# Nanobody design against a putative divalent-cation tolerance protein

Target, a putative divalent-cation tolerance protein from Dinoroseobacter: MTEALAPETPLHLSVTCPDVETAKLLGRRALSARLVACANVLPGVSSLYWWQGTLCEDAEVLLSFKTLERHRTALAALIAQGHPYELPAITWIPVAMSDDLVAWITAETEG

Starting binder, a 113-residue nanobody (VHH): QVQLQESGGGLVQPGGSLRLSCAASGTLSDRLYLGWYRQAPGKERELVASIIRDGFLDYAESVEGRFTISRDNVKNTLYLQMNSLKPEDTAMYYCRDEETGSWGQGTQVTVSS

Computed backbone of the complex, before any changes:
């Protein structure tokens, strides 16, 4: 049984992007919408995967956010809408954080 | 599961105005991300406007300055105020819950000279 996350649960939500410009654009949109407290942009990712029987390798950029579970669905939808891929690899994990960091994330995502 | 129903469409002359409403059912008062789309005959459905939470608004270039998206969270209703209407705005208009992908039934807007 998958356990539902409480709305205040802090999350890291991540997606790979084709380049830094795309990652920053999506990051700025998420910040402007107050769905995240922070966006980290990490270039230098080598993505290896199978596509239609061919092993592919692409250079990508990792975009990662700090947010709360209550914002996850809207954030994922916003990223998907603006993302150049048909199926962007949007993933998230719950994360333990200090009380002060959670308070900061909460305040920055209150709208 | 959300259910959406649009209303407010109709026939209007160029330069006129209409306000579309989209009523939502269920537990949608917490929905953060909603949008209006339109589909003209023979064309693909396109995003017209979207709204997140406290008024993070995004508009298609073709309607910017003329259309205004808004929401009333007490009534659980999404609005699209359409001003300075042009014949090219003629289309079936749909509201969408962007988080679930759910669509309304659509309401026809016809702008004719």
């Amino acid at each position: 049984m998958t356990e539902a996350l409480a709305p205040e649960t802090p999350l890291h939500l991540s997606v790979t992007c084709p380049d830094v410009e795309t990652a920053k654009l999506l990051g700025r949109r998420a910040l402007s919408a107050r769905l995240v407290a922070c966006a980290n942009v990490l270039p230098g990712v080598s993505s290896l995967y199978w596509w239609q029987g061919t092993l592919c390798e692409d250079a990508e950029v990792l975009l990662s956010f700090k947010t709360l579970e209550r914002h996850r669905t809207a954030l994922a939808a916003l990223i998907a809408q603006g993302h150049p891929y048909e199926l962007p690899a949007i993933t998230w994990i719950p994360v333990a954080m200090s009380d002060d960091l959670v308070a900061w994330i909460t305040a920055e995502t209150e709208g | 599961q959300v259910q959406l129903q649009e209303s407010g469409g109709g026939l209007v002359q160029p330069g006129g105005s209409l306000r579309l409403s989209c009523a939502a059912s269920g537990t949608l008062s917490d929905r953060l991300y909603l949008g209006w789309y339109r589909q003209a005959p023979g064309k693909e459905r396109e995003l017209v406007a979207s709204i997140i939470r406290d008024g993070f608004l995004d508009y298609a270039e073709s309607v910017e300055g003329r259309f205004t998206i808004s929401r009333d969270n007490v009534k659980n209703t999404l609005y699209l105020q359409m001003n300075s209407l042009k014949p090219e705005d003629t289309a079936m208009y749909y509201c969408r819950d962007e988080e679930t992908g759910s669509w309304g039934q659509g309401t026809q807007v016809t702008v004719s000279s």

Residues are numbered sequentially along each chain, with no antibody numbering scheme. All target–binder structures here were computed, and every binding outcome is a prediction drawn from them, not a measurement.

The site was largely helical. Target A74, A77 and L78 formed a nonpolar patch flanked by T73 and Q81, which the binder covered with L32 and Y33 of CDR1 and E99 of CDR3. The binder's CDR2 lay against target R29, S32 and A33, the adjoining loop residues R34 and L35, and T109 and G111 at the end of the chain. Each step was compared with the baseline, meaning the best design up to that point. Replacements always refer to the binder.

Step 1. The first replacement was Y33W in CDR1. The tyrosine had rested on target A74, A77 and L78 and formed a hydrogen bond with Q81. The calculation strongly disfavored the change, and the starting design remained the baseline. No reliable pose emerged for the variant. Tryptophan is still aromatic, but its larger ring system may not fit against this helix, and it cannot put a polar group where the tyrosine hydroxyl was.

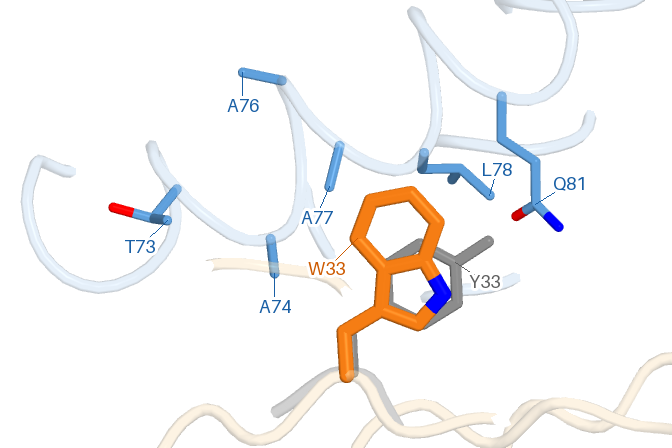
Y33W overlaid on the earlier pose near target A74, A77, L78 and Q81, with the old side chain gray, the new one orange and target residues blue. In every panel, a dashed line is a polar contact in that particular model; a bond that most other predictions lack is treated as absent in the text.

Step 2. R53Y in CDR2 was combined with E99S in CDR3. The arginine had hydrogen-bonded to the backbone of target A33, R34 and T109 and leaned on G111, while the glutamate lay against T73 and A74. Computed binding fell sharply, so neither was kept. The variant could not be placed with confidence. Tyrosine cannot reproduce arginine's spread of hydrogen-bond donors, and serine offers less surface than glutamate, so either could have been responsible.

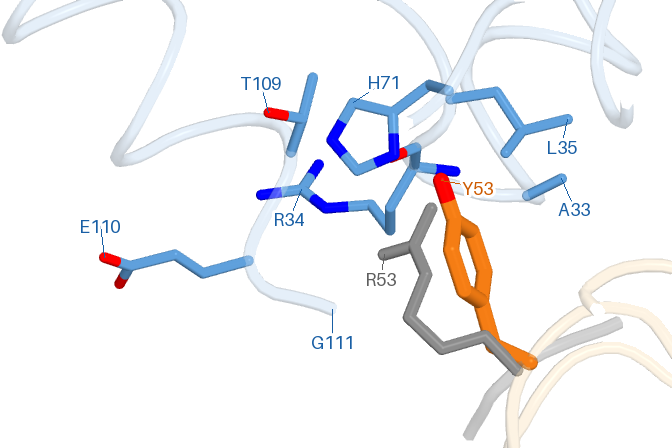
R53Y overlaid on the earlier pose, with target A33, R34, T109 and G111.

Step 3. I52P put proline in place of a CDR2 isoleucine that touched target A33, L35 and L78. It was predicted to be highly deleterious and was dropped. The model gave no dependable complex. Proline restricts the backbone and lacks an amide hydrogen, so it may have distorted the loop just ahead of binder R53.

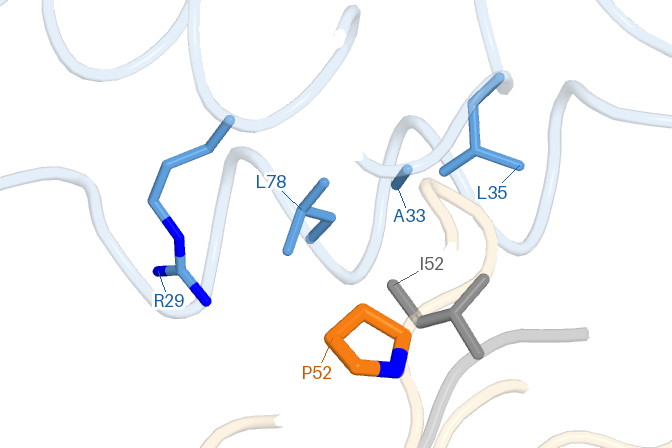
I52P overlaid on the earlier pose, with target A33, L35 and L78.

Step 4. Y33R exchanged the tyrosine on target A74, A77, L78 and Q81 for a flexible, positively charged residue. The variant scored far below the baseline, and its position on the target was uncertain. Arginine can hydrogen-bond to glutamine, but its charge is probably a poor match for a surface of alanines and leucine.

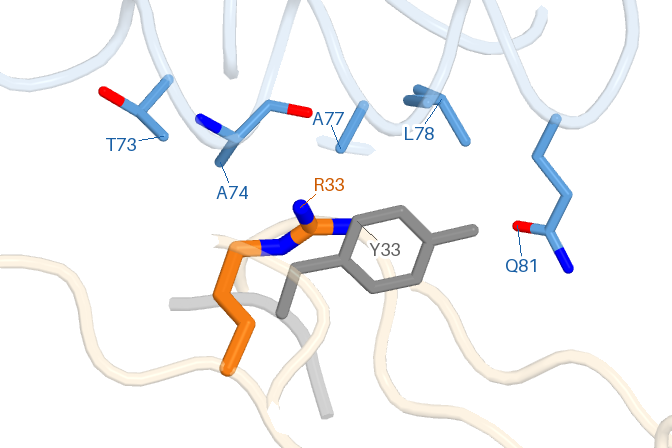
Y33R overlaid on the earlier pose, with target A74, A77, L78 and Q81.

Step 5. D54G removed the side chain of a CDR2 aspartate that had no persistent contact with the target. The replacement was predicted to impair binding severely and was not kept. No trustworthy pose was found, and the contacts do not explain why. The aspartate may help hold the loop in shape beside binder R53, whereas glycine would loosen it.

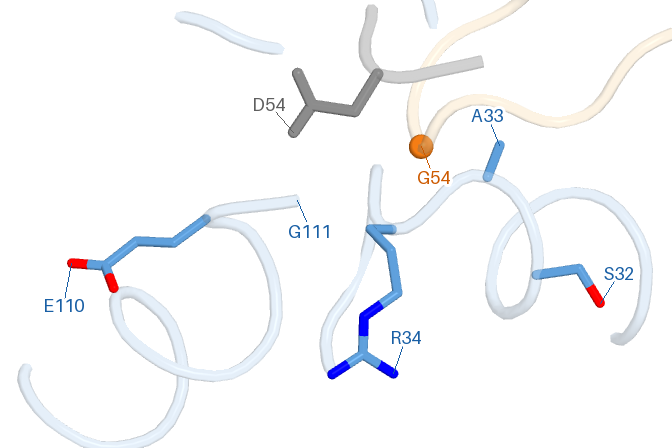
D54G overlaid on the earlier pose, near target A33, R34 and G111.

Step 6. Y33L and I52V were made together. The tyrosine had met target A74, A77, L78 and Q81, and the isoleucine had met A33, L35 and L78. The pair was heavily disfavored by the calculation, leaving the baseline unchanged. The modeled complex was unreliable. Both new residues are nonpolar and smaller than the old ones, and leucine gives up the ring and hydroxyl of tyrosine, but this step could not separate their effects.

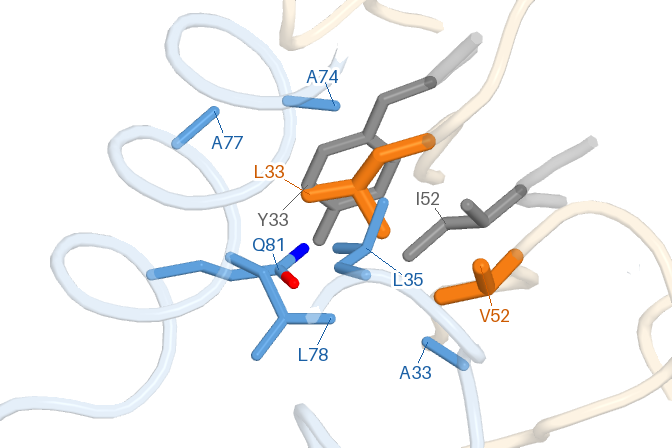
Y33L and I52V, with target A33, L35, A74, A77, L78 and Q81.

Step 7. Y33F was paired with R53G. This took away the hydroxyl that bonded to target Q81, along with the whole side chain that reached the backbone of target A33, R34 and T109. Computed binding went down a long way, and both were discarded. The variant had no well-defined pose. Losing the arginine's hydrogen bonds could be enough to account for that, so little was learned about phenylalanine itself.

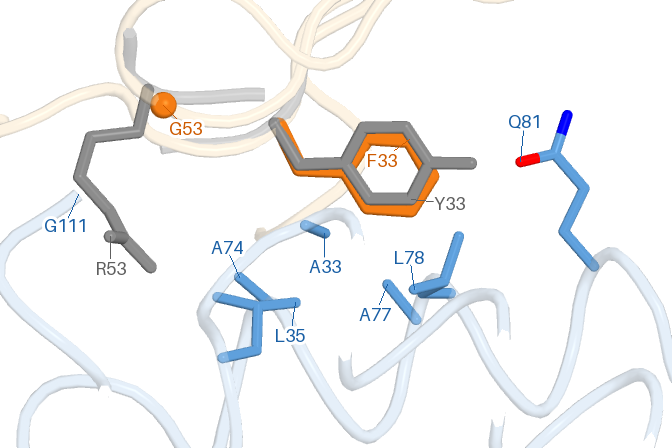
Y33F and R53G overlaid on the earlier pose, with target A33, A74, L78, Q81 and G111.

Step 8. E98M replaced a CDR3 glutamate that only grazed target A77 and Q81. It was predicted to be beneficial, and the variant became the baseline. The methionine brushed the same residues just as lightly, so new contacts do not account for the gain. An uncharged side chain may simply sit more easily beside the nonpolar patch than a carboxylate with no evident positive partner.

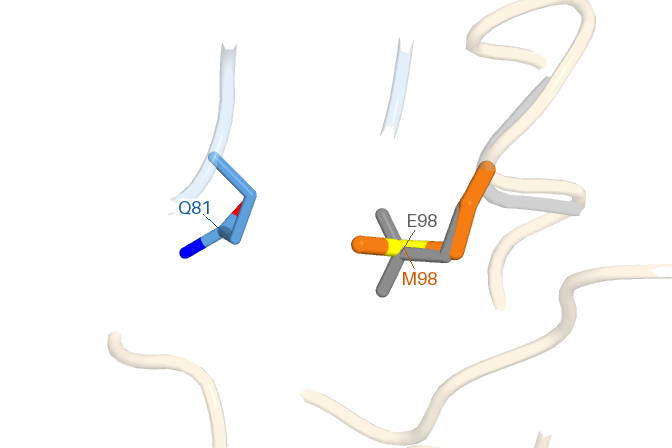
E98M, with target Q81.

Step 9. S29A in CDR1 came with D58E in CDR2. The serine had no lasting target contact, and the aspartate formed a salt bridge with target R29. The double variant scored above the baseline, and both replacements were carried forward. The alanine likewise made no regular contact, and the glutamate kept the salt bridge. Its extra methylene may let the charges meet with less strain, although an indirect effect of the alanine on CDR1 could equally have contributed.

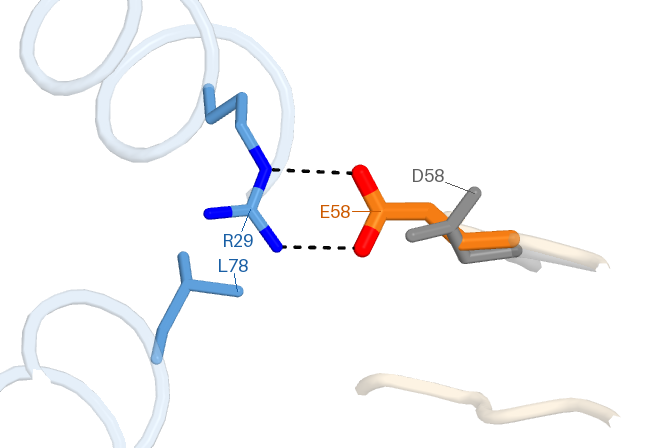
D58E, with target R29 and L78.

Step 10. I52V, this time alone, trimmed one carbon from the side chain lying against target A33, L35 and L78. It was predicted to improve binding and joined the baseline. Valine retained the contacts with target A33 and L35 but no longer reached L78. The smaller branched residue may let CDR2 settle more closely. The result also points to Y33L as the likelier problem in step 6, although the background had changed since then.

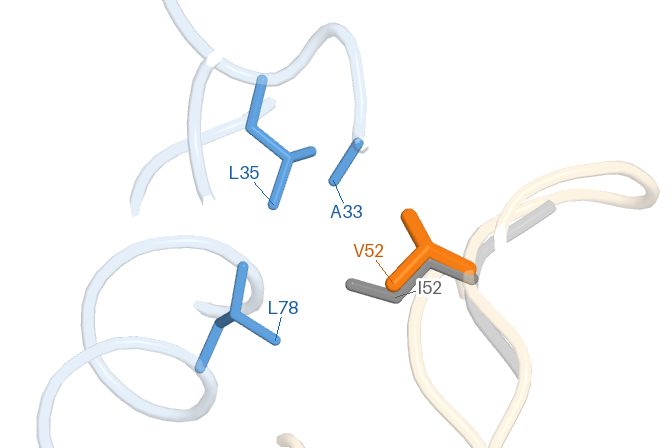
I52V, with target A33, L35 and L78.

Step 11. R53S shortened the arginine, which in the current baseline hydrogen-bonded to target H71 as well as to the backbone of A33, R34 and T109, and still touched G111. The calculation disfavored it by a wide margin, and the arginine stayed. No convincing pose was obtained. Serine can donate a hydrogen bond, but it is presumably much too short to link these separate parts of the target chain.

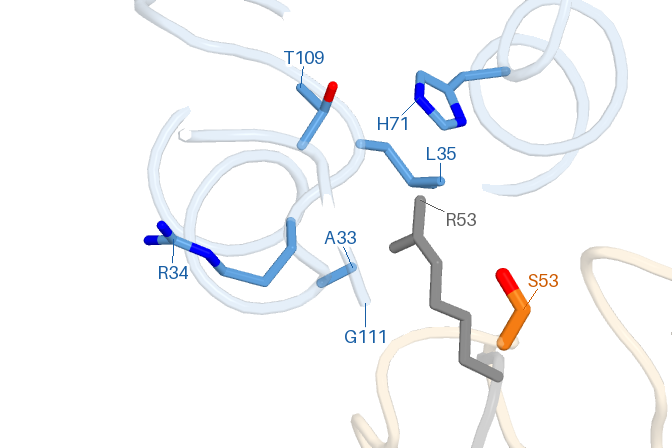
R53S overlaid on the earlier pose, with target A33, R34, H71, T109 and G111.

Step 12. Y33V was tried with E99F. The tyrosine still covered target A74, A77 and L78, though it no longer bonded to Q81, and the glutamate lay on T73 and A74. Predicted binding dropped steeply, so the baseline was retained. The variant's placement was unresolved. Valine may leave the patch poorly covered, and phenylalanine may crowd the helix, but neither was tested alone.

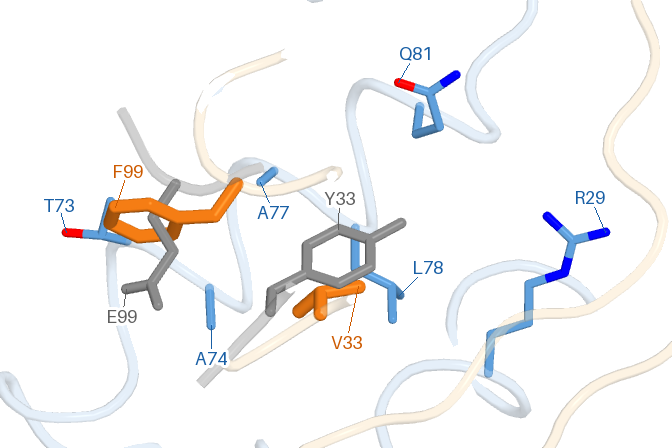
E99F and Y33V, with target T73, A74, A77, L78 and Q81.

Step 13. V52I and E58D restored the starting residues at two CDR2 positions. The valine had been in contact with target A33 and L35, and the glutamate was paired with R29. The variant scored far below the baseline and was set aside. Isoleucine touched target L35 and L78 but not A33, while aspartate still made the salt bridge. The same charge and polarity were thus not sufficient, which suggests that exact side-chain size matters here. The isoleucine's part is supported by step 10, whereas the aspartate's remains uncertain.

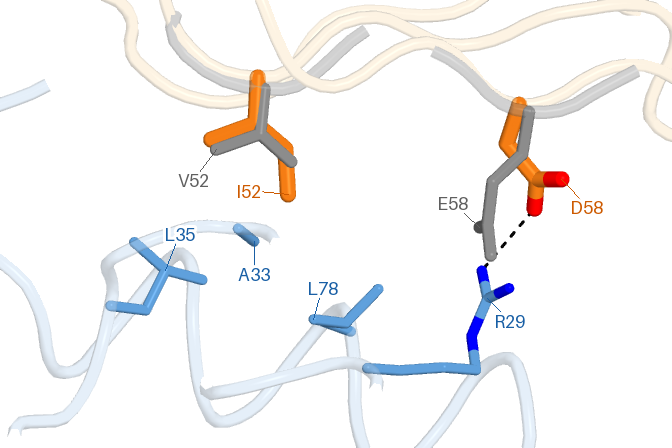
V52I and E58D, with target R29, A33, L35 and L78.

Step 14. Y33F was combined with E58R, altering the ring on target A74, A77 and L78 and reversing the charge that paired with target R29. Together they were predicted to be strongly deleterious, and neither was adopted. The model did not arrive at a credible pose. Repulsion between the new arginine and target R29 is the simplest explanation, but the missing hydroxyl may also have mattered.

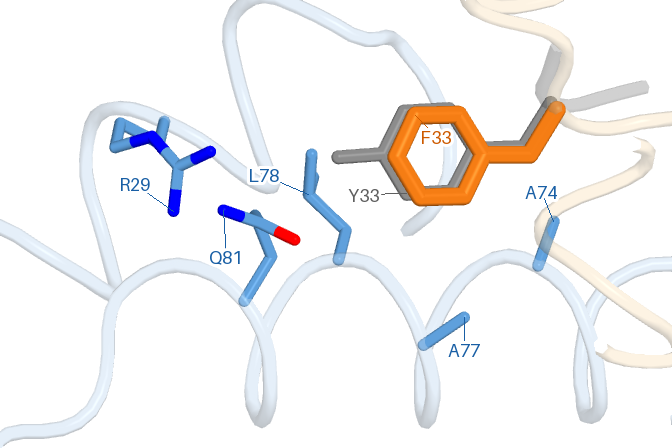
Y33F overlaid on the earlier pose, with target A74, A77, L78 and Q81.

Step 15. R53E reversed the charge of the residue that bonded to target H71 and the backbone of A33, R34 and T109, and that rested on G111. Computed binding went down markedly, and the baseline stood. The glutamate made only faint contact with target H71 and G111, and the hydrogen bonds were gone. Arginine had probably been donating to backbone carbonyl oxygens, which a carboxylate cannot do.

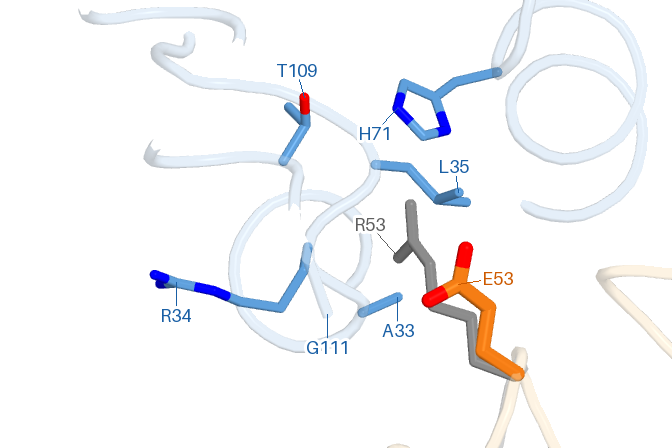
R53E, with target A33, R34, H71, T109 and G111.

Step 16. E58W placed a large aromatic residue where glutamate had formed the salt bridge with target R29. It was predicted to impair binding greatly and was not retained. The variant could not be reliably positioned. Tryptophan can stack against arginine, but here that apparently did not make up for the lost charge pair or the added bulk.

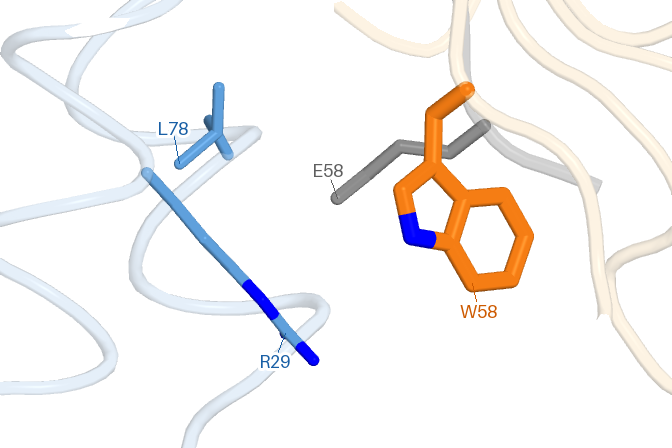
E58W, with target R29 and L78.

Step 17. R53T put a short, branched polar residue at the position that engaged target A33, R34, H71, T109 and G111. The calculation strongly disfavored it, and the arginine was kept. No firm pose resulted. Like serine, threonine probably has neither the reach nor the donors to hold this part of the target.

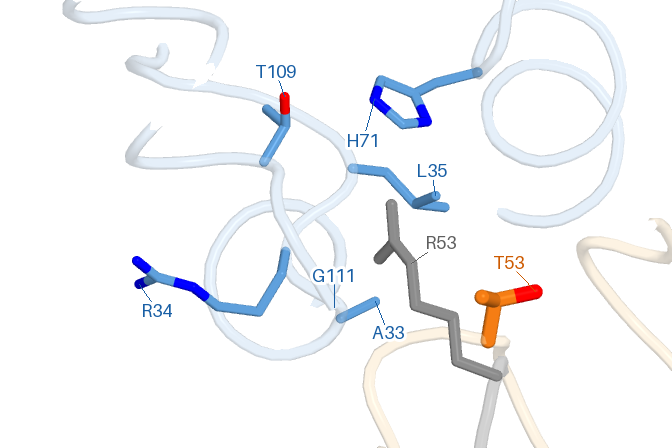
R53T overlaid on the earlier pose, with target A33, R34, H71, T109 and G111.

The best design was the one reached in step 10, carrying S29A, I52V, D58E and E98M. It scored far above the starting design, and its interface was modeled with confidence.

Final binder: QVQLQESGGGLVQPGGSLRLSCAASGTLADRLYLGWYRQAPGKERELVASIVRDGFLEYAESVEGRFTISRDNVKNTLYLQMNSLKPEDTAMYYCRDMETGSWGQGTQVTVSS

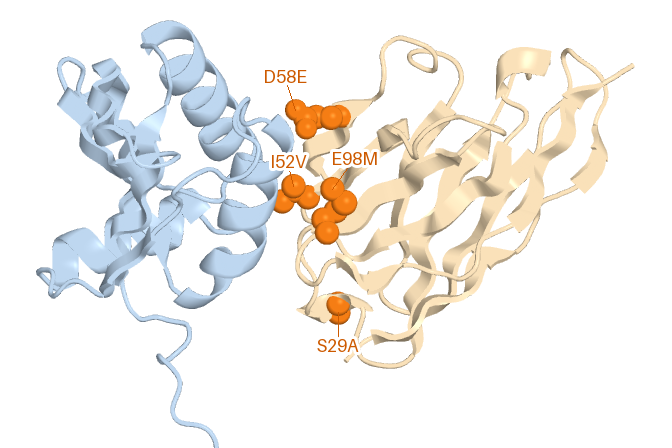
The whole final complex, with the target pale blue, the binder pale orange and the side chains that differ from the start as orange spheres.

In the final model, binder L32 lay on target A74, and binder F56 on target S32 and A33. Target Q81 was contacted by binder M98 and by two framework residues, with Y37 forming a hydrogen bond and L47 lying against it. Of these binder positions, only 98 was varied.

For this target, the predictions favor a long hydrogen-bond donor at binder position 53, where arginine reached target H71 and the backbone of A33, R34 and T109. Short or acidic residues fared badly there. They favor tyrosine at 33 over the nonpolar patch of target A74, A77 and L78. Tryptophan and arginine were each disfavored alone, while leucine, valine and phenylalanine were tried only in pairs, all of them disfavored.

They also favor a small branched hydrophobe at 52 against target A33 and L35, with valine ahead of isoleucine and proline to be avoided. Position 58 appears to need an acid facing target R29, tentatively glutamate, and not a bulky or positive residue. At 98, beside target Q81, methionine is preferred to glutamate. Binder D54 is best retained despite its lack of steady contact, and E99 is the cautious choice on target T73 and A74, since it was never changed alone. Overall, the predictions favor modest adjustments around Y33 and R53, with both left intact.